The target is an antirepressor protein C-terminal domain-containing protein from the Bacteroidota/Chlorobiota group.

Target sequence: MSIRTVEIERLQAIADREDLLPKELRSLGLVLVFDILYNAEAYTRNSEERGGFWGVHFSHRLRREADVKLYLHDYLATEERFFRNSRGASQSHHVYIITMKGFELLRRLKKEAGIE

Starting binder sequence: SDFDFKLQLFKFLYKQLSPEDKKEVIEDVREQLKEFKEMDPNNEEEFRARGFDPVEYGKKYYELSEELEQ

Backbone model:
């Protein structure tokens, strides 16, 4: 069992703790909120990453509803980011980035779960 | 690794999805796998320069797609 599997089990152990989430986010579930904030923090740190191409993330409709709710309550913001495609042309994407409010929530959830 | 953590978290969330949602997610993973298989050599060089091994990532995506289809 890898160390990352242990950390997922720790997150799962607190997944039903609705009191750890702000009330406006409780309907989303702790693990989904954690996933979105974790990935958004990674995007915020790397302004030159190709829009998540190098990572694993959901693009599922359920995640989209959750992204919007986190955005509406200021846990996420939007940013237009530019990258150069395989043909050398500049393209842009609107991406969700983490806010300070979102980062503080992510950090608290990491602490509660014992995840670095 | 950070990528390994993201894979485990992805799998955990996937297991909680409805059958219809699981099908959509599998199609997304297959599309990403296709992008790795069809990666332009120039993009591959850039990928490696950033410290990522596209062969390793493609292998992990393939294994993910097979596991999810179970």
């Amino acid at each position: 069992m890898s160390i990352r599997t242990v950390e997922i089990e720790r997150l799962q152990a607190i997944a039903d703790r609705e009191d750890l989430l702000p009330k406006e986010l409780r309907s989303l579930g702790l693990v989904l909120v954690f996933d979105i904030l974790y990935n958004a923090e990674a995007y915020t740190r790397n302004s030159e990453e190709r829009g998540g191409f190098w990572g694993v993330h959901f693009s599922h409709r359920l995640r989209r509803e959750a992204d919007v709710k986190l955005y509406l309550h200021d846990y996420l913001a939007t940013e237009e980011r530019f990258f150069r495609n395989s043909r050398g042309a500049s393209q842009s994407h609107h991406v969700y980035i983490i806010t300070m409010k979102g980062f503080e929530l992510l950090r608290r959830l990491k602490k509660e779960a014992g995840i670095e | 690794s950070d990528f390994d953590f993201k894979l485990q978290l992805f799998k955990f969330l996937y297991k909680q999805l409805s059958p219809e949602d699981k099908k959509e997610v599998i199609e997304d993973v297959r599309e990403q796998l296709k992008e790795f298989k069809e990666m332009d050599p120039n993009n591959e060089e850039e990928f490696r320069a950033r410290g990522f091994d596209p062969v390793e990532y493609g292998k992990k995506y393939y294994e993910l797609s097979e596991e999810l289809e179970q």

All structures and binding changes here are computed predictions, not experimental observations.

## L7M and Y14L

In the binder's first helix, Leu7 grazes the target's Val56 and Tyr14 grazes its Phe58. If only improvements are worth keeping, does L7M with Y14L qualify?

It doesn't: predicted binding goes down, and the starting design stays. The candidate has no reliable pose, and such faint original contacts do not explain the loss.

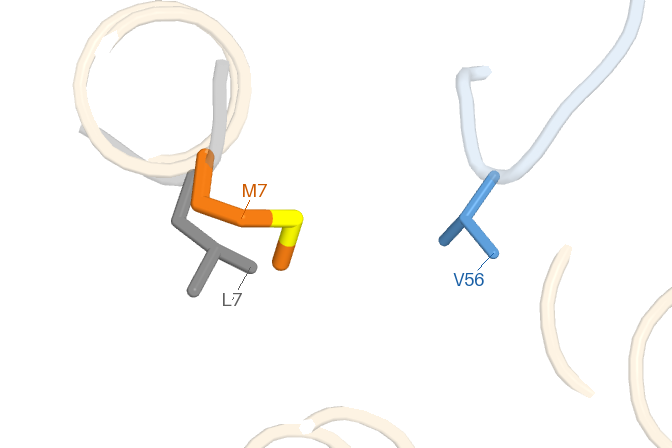
Close-up of L7M beside the target's Val56, with the old side chain gray, the new one orange and target residues blue. Each close-up shows one of several predicted models, with close polar atoms joined by dashes; some don't hold up in repeat predictions, and the text doesn't count them.

## K6M and Y57N

The binder's Lys6 rests on the target's Tyr38, while Tyr57, in the fourth helix, brushes the target's Trp54. What do K6M and Y57N do to affinity?

They raise predicted affinity, making this the best design so far. Met6 keeps the target's Tyr38 and adds Asn39 and Phe53, while Asn57 has no steady partner. An uncharged, flexible chain may suit this aromatic patch, though either swap could be responsible.

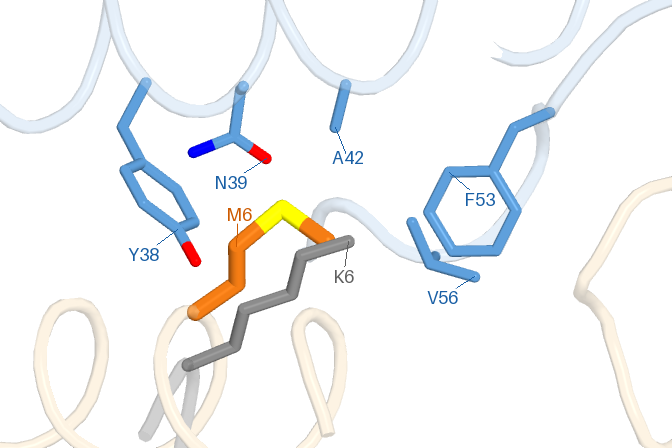
Close-up of K6M with the target's Tyr38, Asn39, Ala42, Phe53 and Val56.

## F5L and Q8Y

The binder's Phe5 nestles among the target's Arg4, Glu7, Ile8, Phe34 and Tyr38, and Gln8 also touches that Ile8. Do F5L and Q8Y send binding up, down or nowhere?

Far down, by prediction, so both are dropped. No dependable pose emerges. A bulky ring at position 8 may crowd the target's first helix, but the pair cannot be separated.

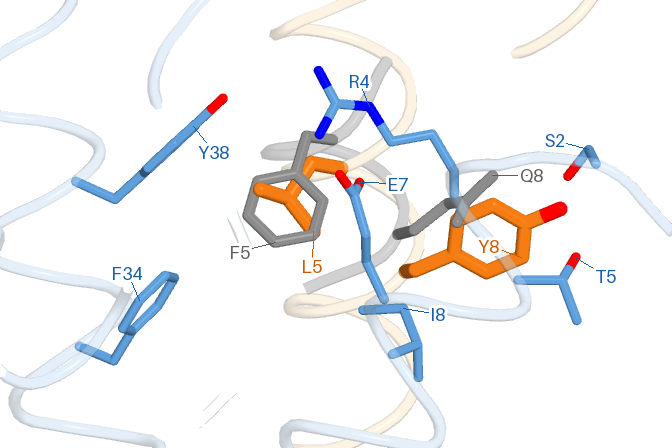
Close-up of F5L and Q8Y with the target's Arg4, Thr5, Glu7, Ile8, Phe34 and Tyr38.

## F5Y and F10L

The binder's Phe5 sits in that same pocket, and Phe10 lies against the target's Phe58. Is a candidate with F5Y and F10L at least as good as the best design so far?

No, it is predicted to fall far short and is discarded. Its placement is uncertain. Tyrosine may push a hydroxyl into greasy surroundings, or leucine may cover less surface than the ring it replaces.

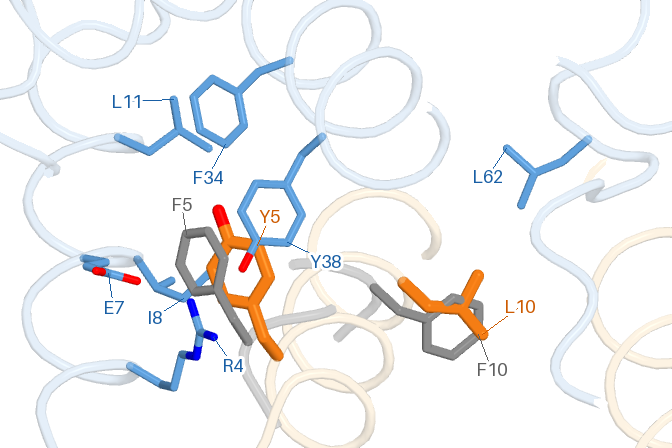
Close-up of F5Y and F10L with the target's Arg4, Ile8, Leu11, Phe34, Tyr38 and Leu62.

## F12V and R48H

The binder's Phe12 covers the target's Ile8, Gln12 and Val31, while Arg48, in the third helix, has no lasting contact. Would F12V with R48H count as affinity maturation?

Yes, predicted affinity rises, and both carry forward. Val12 retains only the target's Gln12. His48 skims the target's Arg50 and Arg81, and the binder's Glu45 gains the target's Phe83. Removing a positive charge near those arginines may outweigh the lost packing.

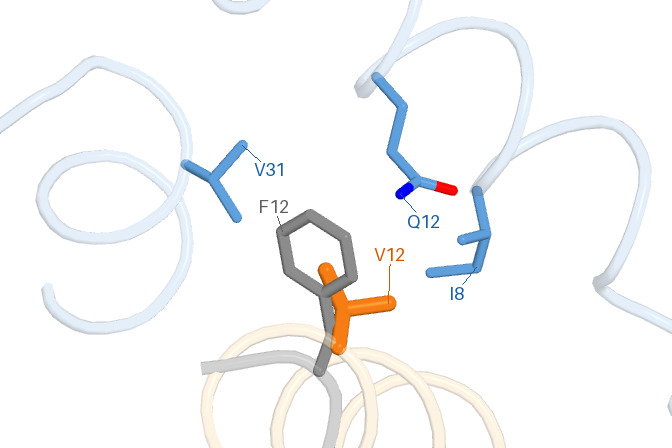
Close-up of F12V with the target's Ile8, Gln12 and Val31.

## L9Y and Q32R

The binder's Leu9 fits against the target's Ile8, Phe34 and Asp35, and Gln32, in the second helix, lightly meets the target's Val56 and His57. Is there any benefit from L9Y and Q32R?

None. The pair is a large predicted liability and is rejected. With no trustworthy pose, one can only suspect that tyrosine overfills the space leucine occupies.

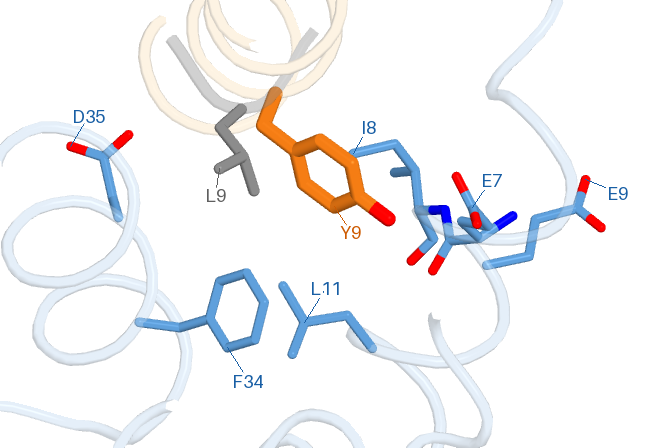
Close-up of L9Y with the target's Ile8, Leu11, Phe34 and Asp35.

## M6Y and A49F

The binder's Met6 lies along the target's Tyr38, Asn39 and Ala42. Its Ala49 touches the target's Phe83 and makes a backbone hydrogen bond to Tyr43. Do M6Y and A49F earn a place?

They don't, because predicted binding falls. The candidate cannot be placed with confidence, and either rigid ring may be too large for its site.

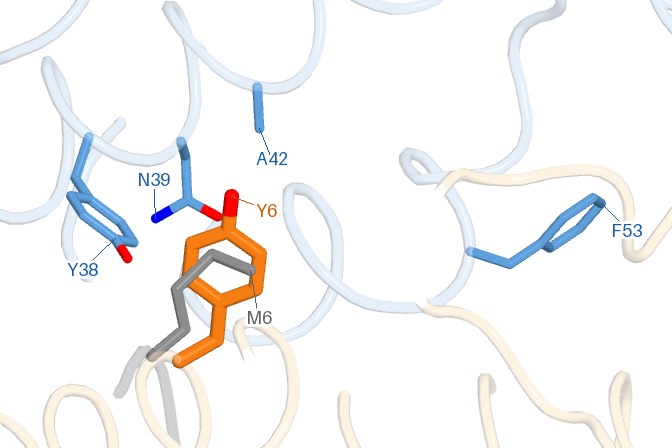
Close-up of M6Y with the target's Tyr38, Asn39, Ala42 and Phe53.

## A49V and D53P

The binder's Ala49 still meets the target's Tyr43 and Phe83, while Asp53, in a loop, holds no steady contact. How do A49V and D53P affect affinity?

They raise it in the prediction, and both are kept. Val49 preserves alanine's contacts and adds the target's Arg81, and Pro53 settles on the target's Trp54. Modest extra bulk may fit against the target's strand, and proline may stiffen the binder's loop.

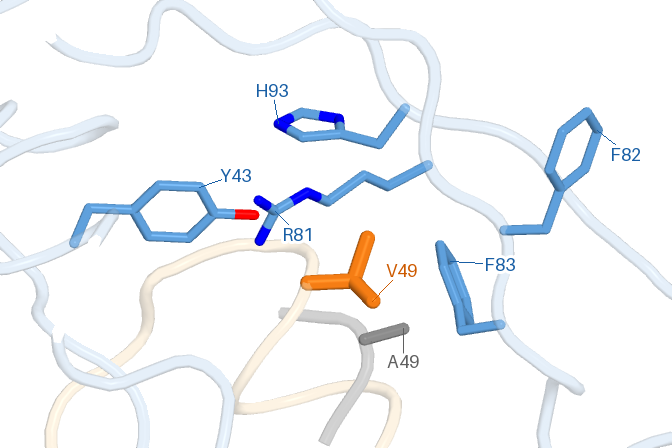
Close-up of A49V with the target's Tyr43, Arg81, Phe82, Phe83 and His93.

## F5L and V12Y

The binder's Phe5 contacts the target's Arg4, Glu7, Ile8, Phe34 and Tyr38, whereas Val12 reaches only the target's Gln12. With F5L and V12Y, is binding up, down or flat?

Up, as modelled, giving a new best design so far. Leu5 keeps the target's Arg4, Phe34 and Tyr38, while Tyr12 spans its Ile8, Gln12 and Val31. The new ring may cover Ile8 as position 5 lets go. Since leucine is tolerated here, Q8Y becomes the likelier cause of the earlier drop.

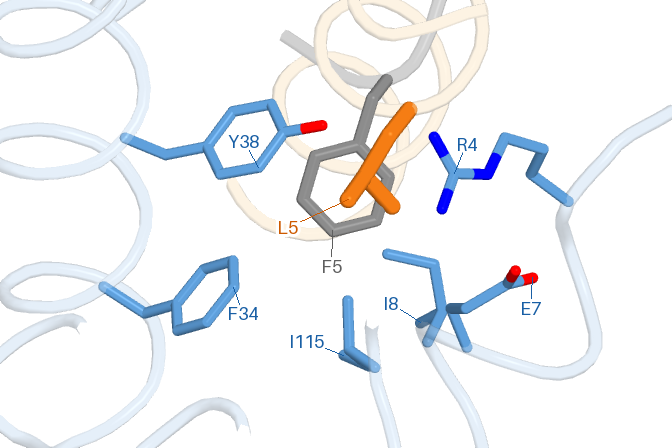
Close-up of F5L with the target's Arg4, Glu7, Ile8, Phe34, Tyr38 and Ile115.

## D4E and F47K

The binder's Asp4 leans on the target's Ile3 and Arg4, and Phe47 just reaches the target's Arg50. Can D4E with F47K match the best design so far?

No, predicted binding falls short, and neither stays. Glu4 keeps the target's Arg4 and hydrogen-bonds to its Ser2, but loses Ile3. Lys47 remains near the target's Arg50, where like charges may repel.

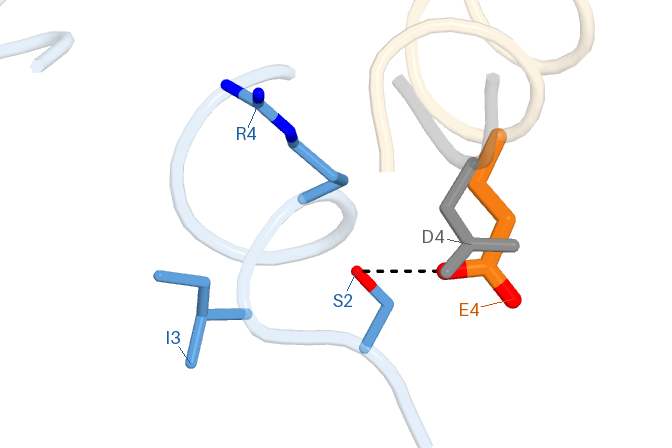
Close-up of D4E with the target's Ser2, Ile3 and Arg4.

## N43R and Y61M

The binder's loop residue Asn43 hydrogen-bonds to the backbone of the target's Arg84, and Tyr61 rests on the target's Trp54. Do N43R and Y61M mature affinity?

No, they sharply erode predicted affinity and are set aside. The binder shifts, Arg43 finds no steady partner, and Met61 meets the target's Phe58. The binder's Glu45 also loses the target's Phe83 and Arg84, suggesting that short Asn43 helps anchor this region.

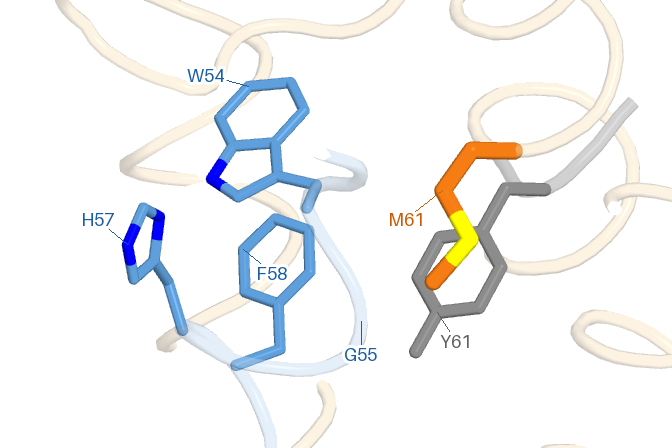
Close-up of Y61M with the target's Trp54, Gly55, His57 and Phe58.

## E46D and F52I

The binder's Glu46 lies on the target's Phe83, and the backbone of Phe52 hydrogen-bonds to the target's Arg50. Is anything gained from E46D and F52I?

No, the pair is a predicted liability and is left behind. The pose moves, Asp46 loses its contact, and Ile52 trades the hydrogen bond for the target's Trp54. The binder's Asn43 and Glu45 also let go of the target's strand. Aspartate may be too short, or isoleucine may reshape the loop.

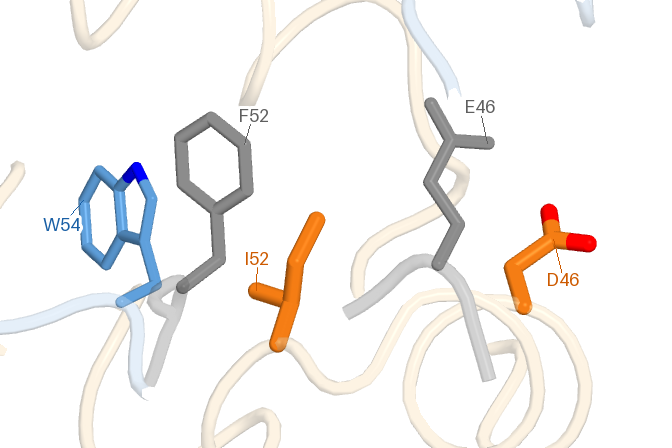
Close-up of F52I and E46D with the target's Trp54.

## L13Y and F52L

The binder's Leu13 sits against the target's Val31, Leu32 and Asp35, and Phe52 has its backbone bond to the target's Arg50. Are L13Y and F52L worth keeping?

They aren't; computed binding declines. Tyr13 holds only the target's Leu32, and Leu52 merely skims its Gly52 and Trp54. Both replacements for Phe52 lose the hydrogen bond, so that ring may support the loop's shape, though neither is tested alone.

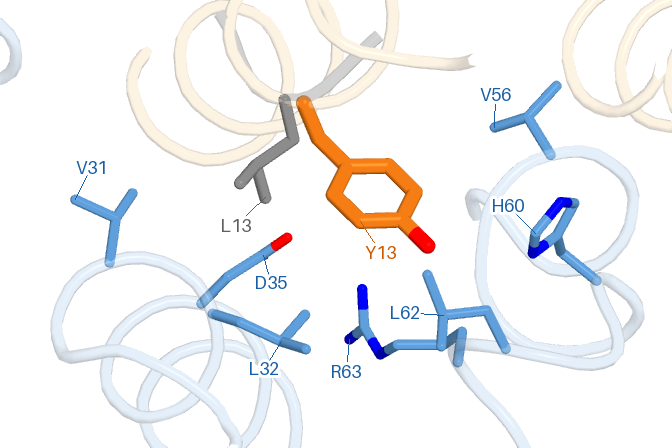
Close-up of L13Y with the target's Val31, Leu32, Asp35, His60 and Leu62.

## L5N and E45D

The binder's Leu5 touches the target's Arg4, Phe34 and Tyr38. Its Glu45 lies on the target's Phe83 and hydrogen-bonds to the Arg84 backbone. What happens to affinity with L5N and E45D?

Predicted affinity drops steeply, and both are dropped with it. No credible pose results. Polar asparagine probably suits the aromatic pocket poorly, and aspartate may not reach the strand.

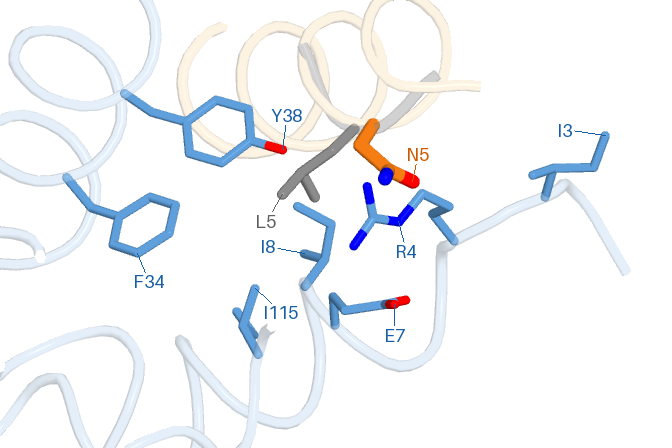
Close-up of L5N with the target's Arg4, Glu7, Ile8, Phe34 and Tyr38.

## L17F and L33E

The binder's Leu17, in the loop after the first helix, contacts the target's Leu62, while Leu33 has no regular partner. Which way do L17F and L33E move binding?

Up, according to the prediction, and both are adopted. Phe17 keeps the target's Leu62 and adds Trp54, plausibly burying more hydrophobic surface. Glu33 stays clear of the target, so any contribution is probably indirect.

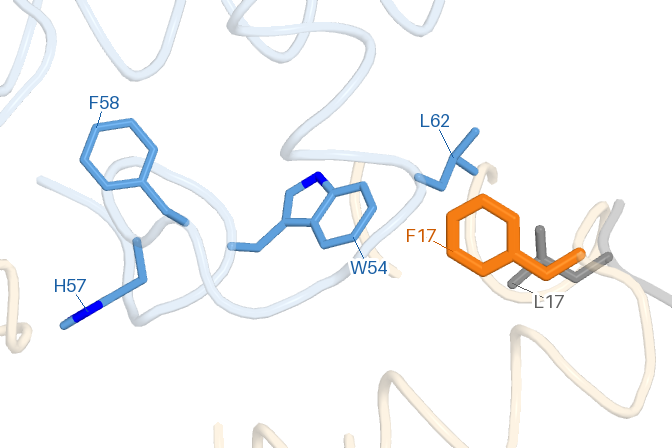
Close-up of L17F with the target's Trp54, His57, Phe58 and Leu62.

## E44P and Y61F

The binder's Glu44, at the start of the third helix, makes no stable contact, and Tyr61 now touches the target's Gly52. Does E44P with Y61F measure up to the best design so far?

Yes, it is predicted to surpass it, and takes its place. Pro44 brushes the target's Arg50, Phe61 has no steady contact, and the binder's His48 gains the target's Tyr43. These contacts explain little, but proline may steady the helix's first turn.

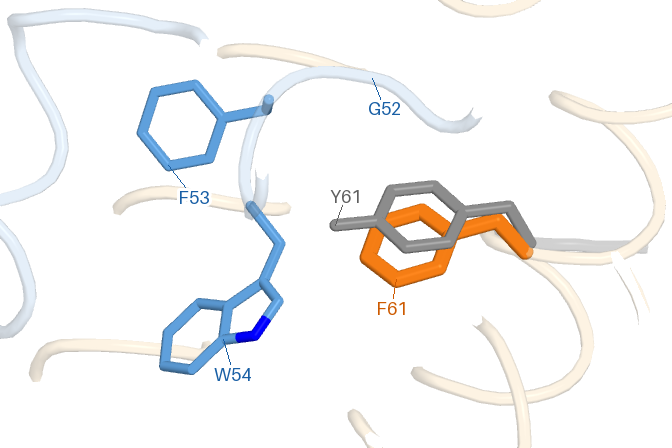
Close-up of Y61F with the target's Gly52, Phe53 and Trp54.

## D2N and D28L

The binder's Asp2 forms salt bridges with the target's Arg4 and Arg45 and hydrogen-bonds to its Tyr38 and Glu49, despite Glu49's like charge. The binder's Asp28 grazes the target's Ser59, His60 and Arg61. Are D2N and D28L affinity-maturing swaps?

No, predicted affinity erodes greatly, and neither is kept. Asn2 retains the target's Tyr38 but loses the salt bridges and the Glu49 bond, while Leu28 has no steady contact. The missing charge at position 2 is the likeliest cause.

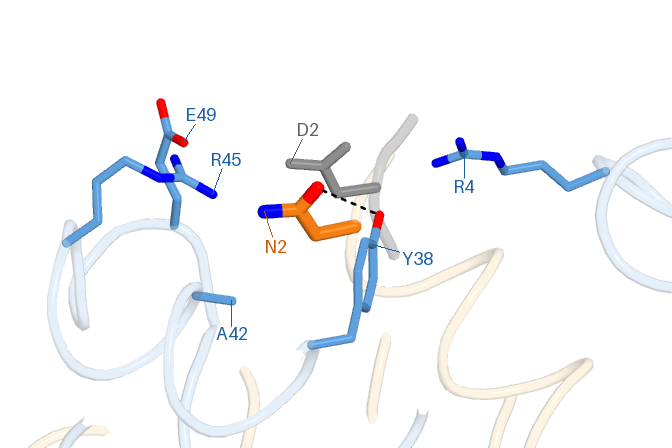
Close-up of D2N with the target's Arg4, Tyr38, Ala42, Arg45 and Glu49.

## What the predictions favor

The best design overall is the candidate that adds E44P and Y61F, and it also carries F5L, K6M, F12Y, L17F, L33E, R48H, A49V, D53P and Y57N. It is predicted to bind far better than the start, with a confidently modelled interface.

Final binder sequence: SDFDLMLQLFKYLYKQFSPEDKKEVIEDVREQEKEFKEMDPNNPEEFHVRGFPPVENGKKFYELSEELEQ

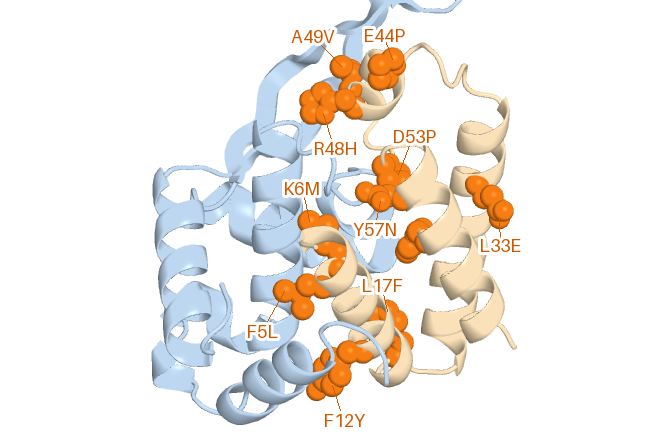
The whole final complex, with the target pale blue, the binder pale orange and side chains that differ from the start as orange spheres.

Because every swap comes paired, single-position preferences are inferences. Along the binder's first helix, the predictions favor a negative charge at 2 for the target's Arg4 and Arg45, leucine or phenylalanine at 5, and flexible methionine at 6 beside the target's Tyr38. Leucines at 9 and 13 and tyrosine at 12 cover the patch formed by the target's Ile8, Val31 and Phe34. Phenylalanines at 10 and 17 meet the target's Trp54.

Around the third helix, they favor asparagine at 43, full-length glutamates at 45 and 46, histidine at 48 and compact valine at 49, facing the target's Tyr43 and its Arg81 to Arg84 strand. Prolines at 44 and 53 and phenylalanine at 52 may hold this region in shape.

The predictions disfavor polar groups at binder position 5, large rings at 6, 8, 9, 13 and 49, neutralizing Asp2, shortening the glutamates, and adding positive charge near the target's Arg50 and Arg84.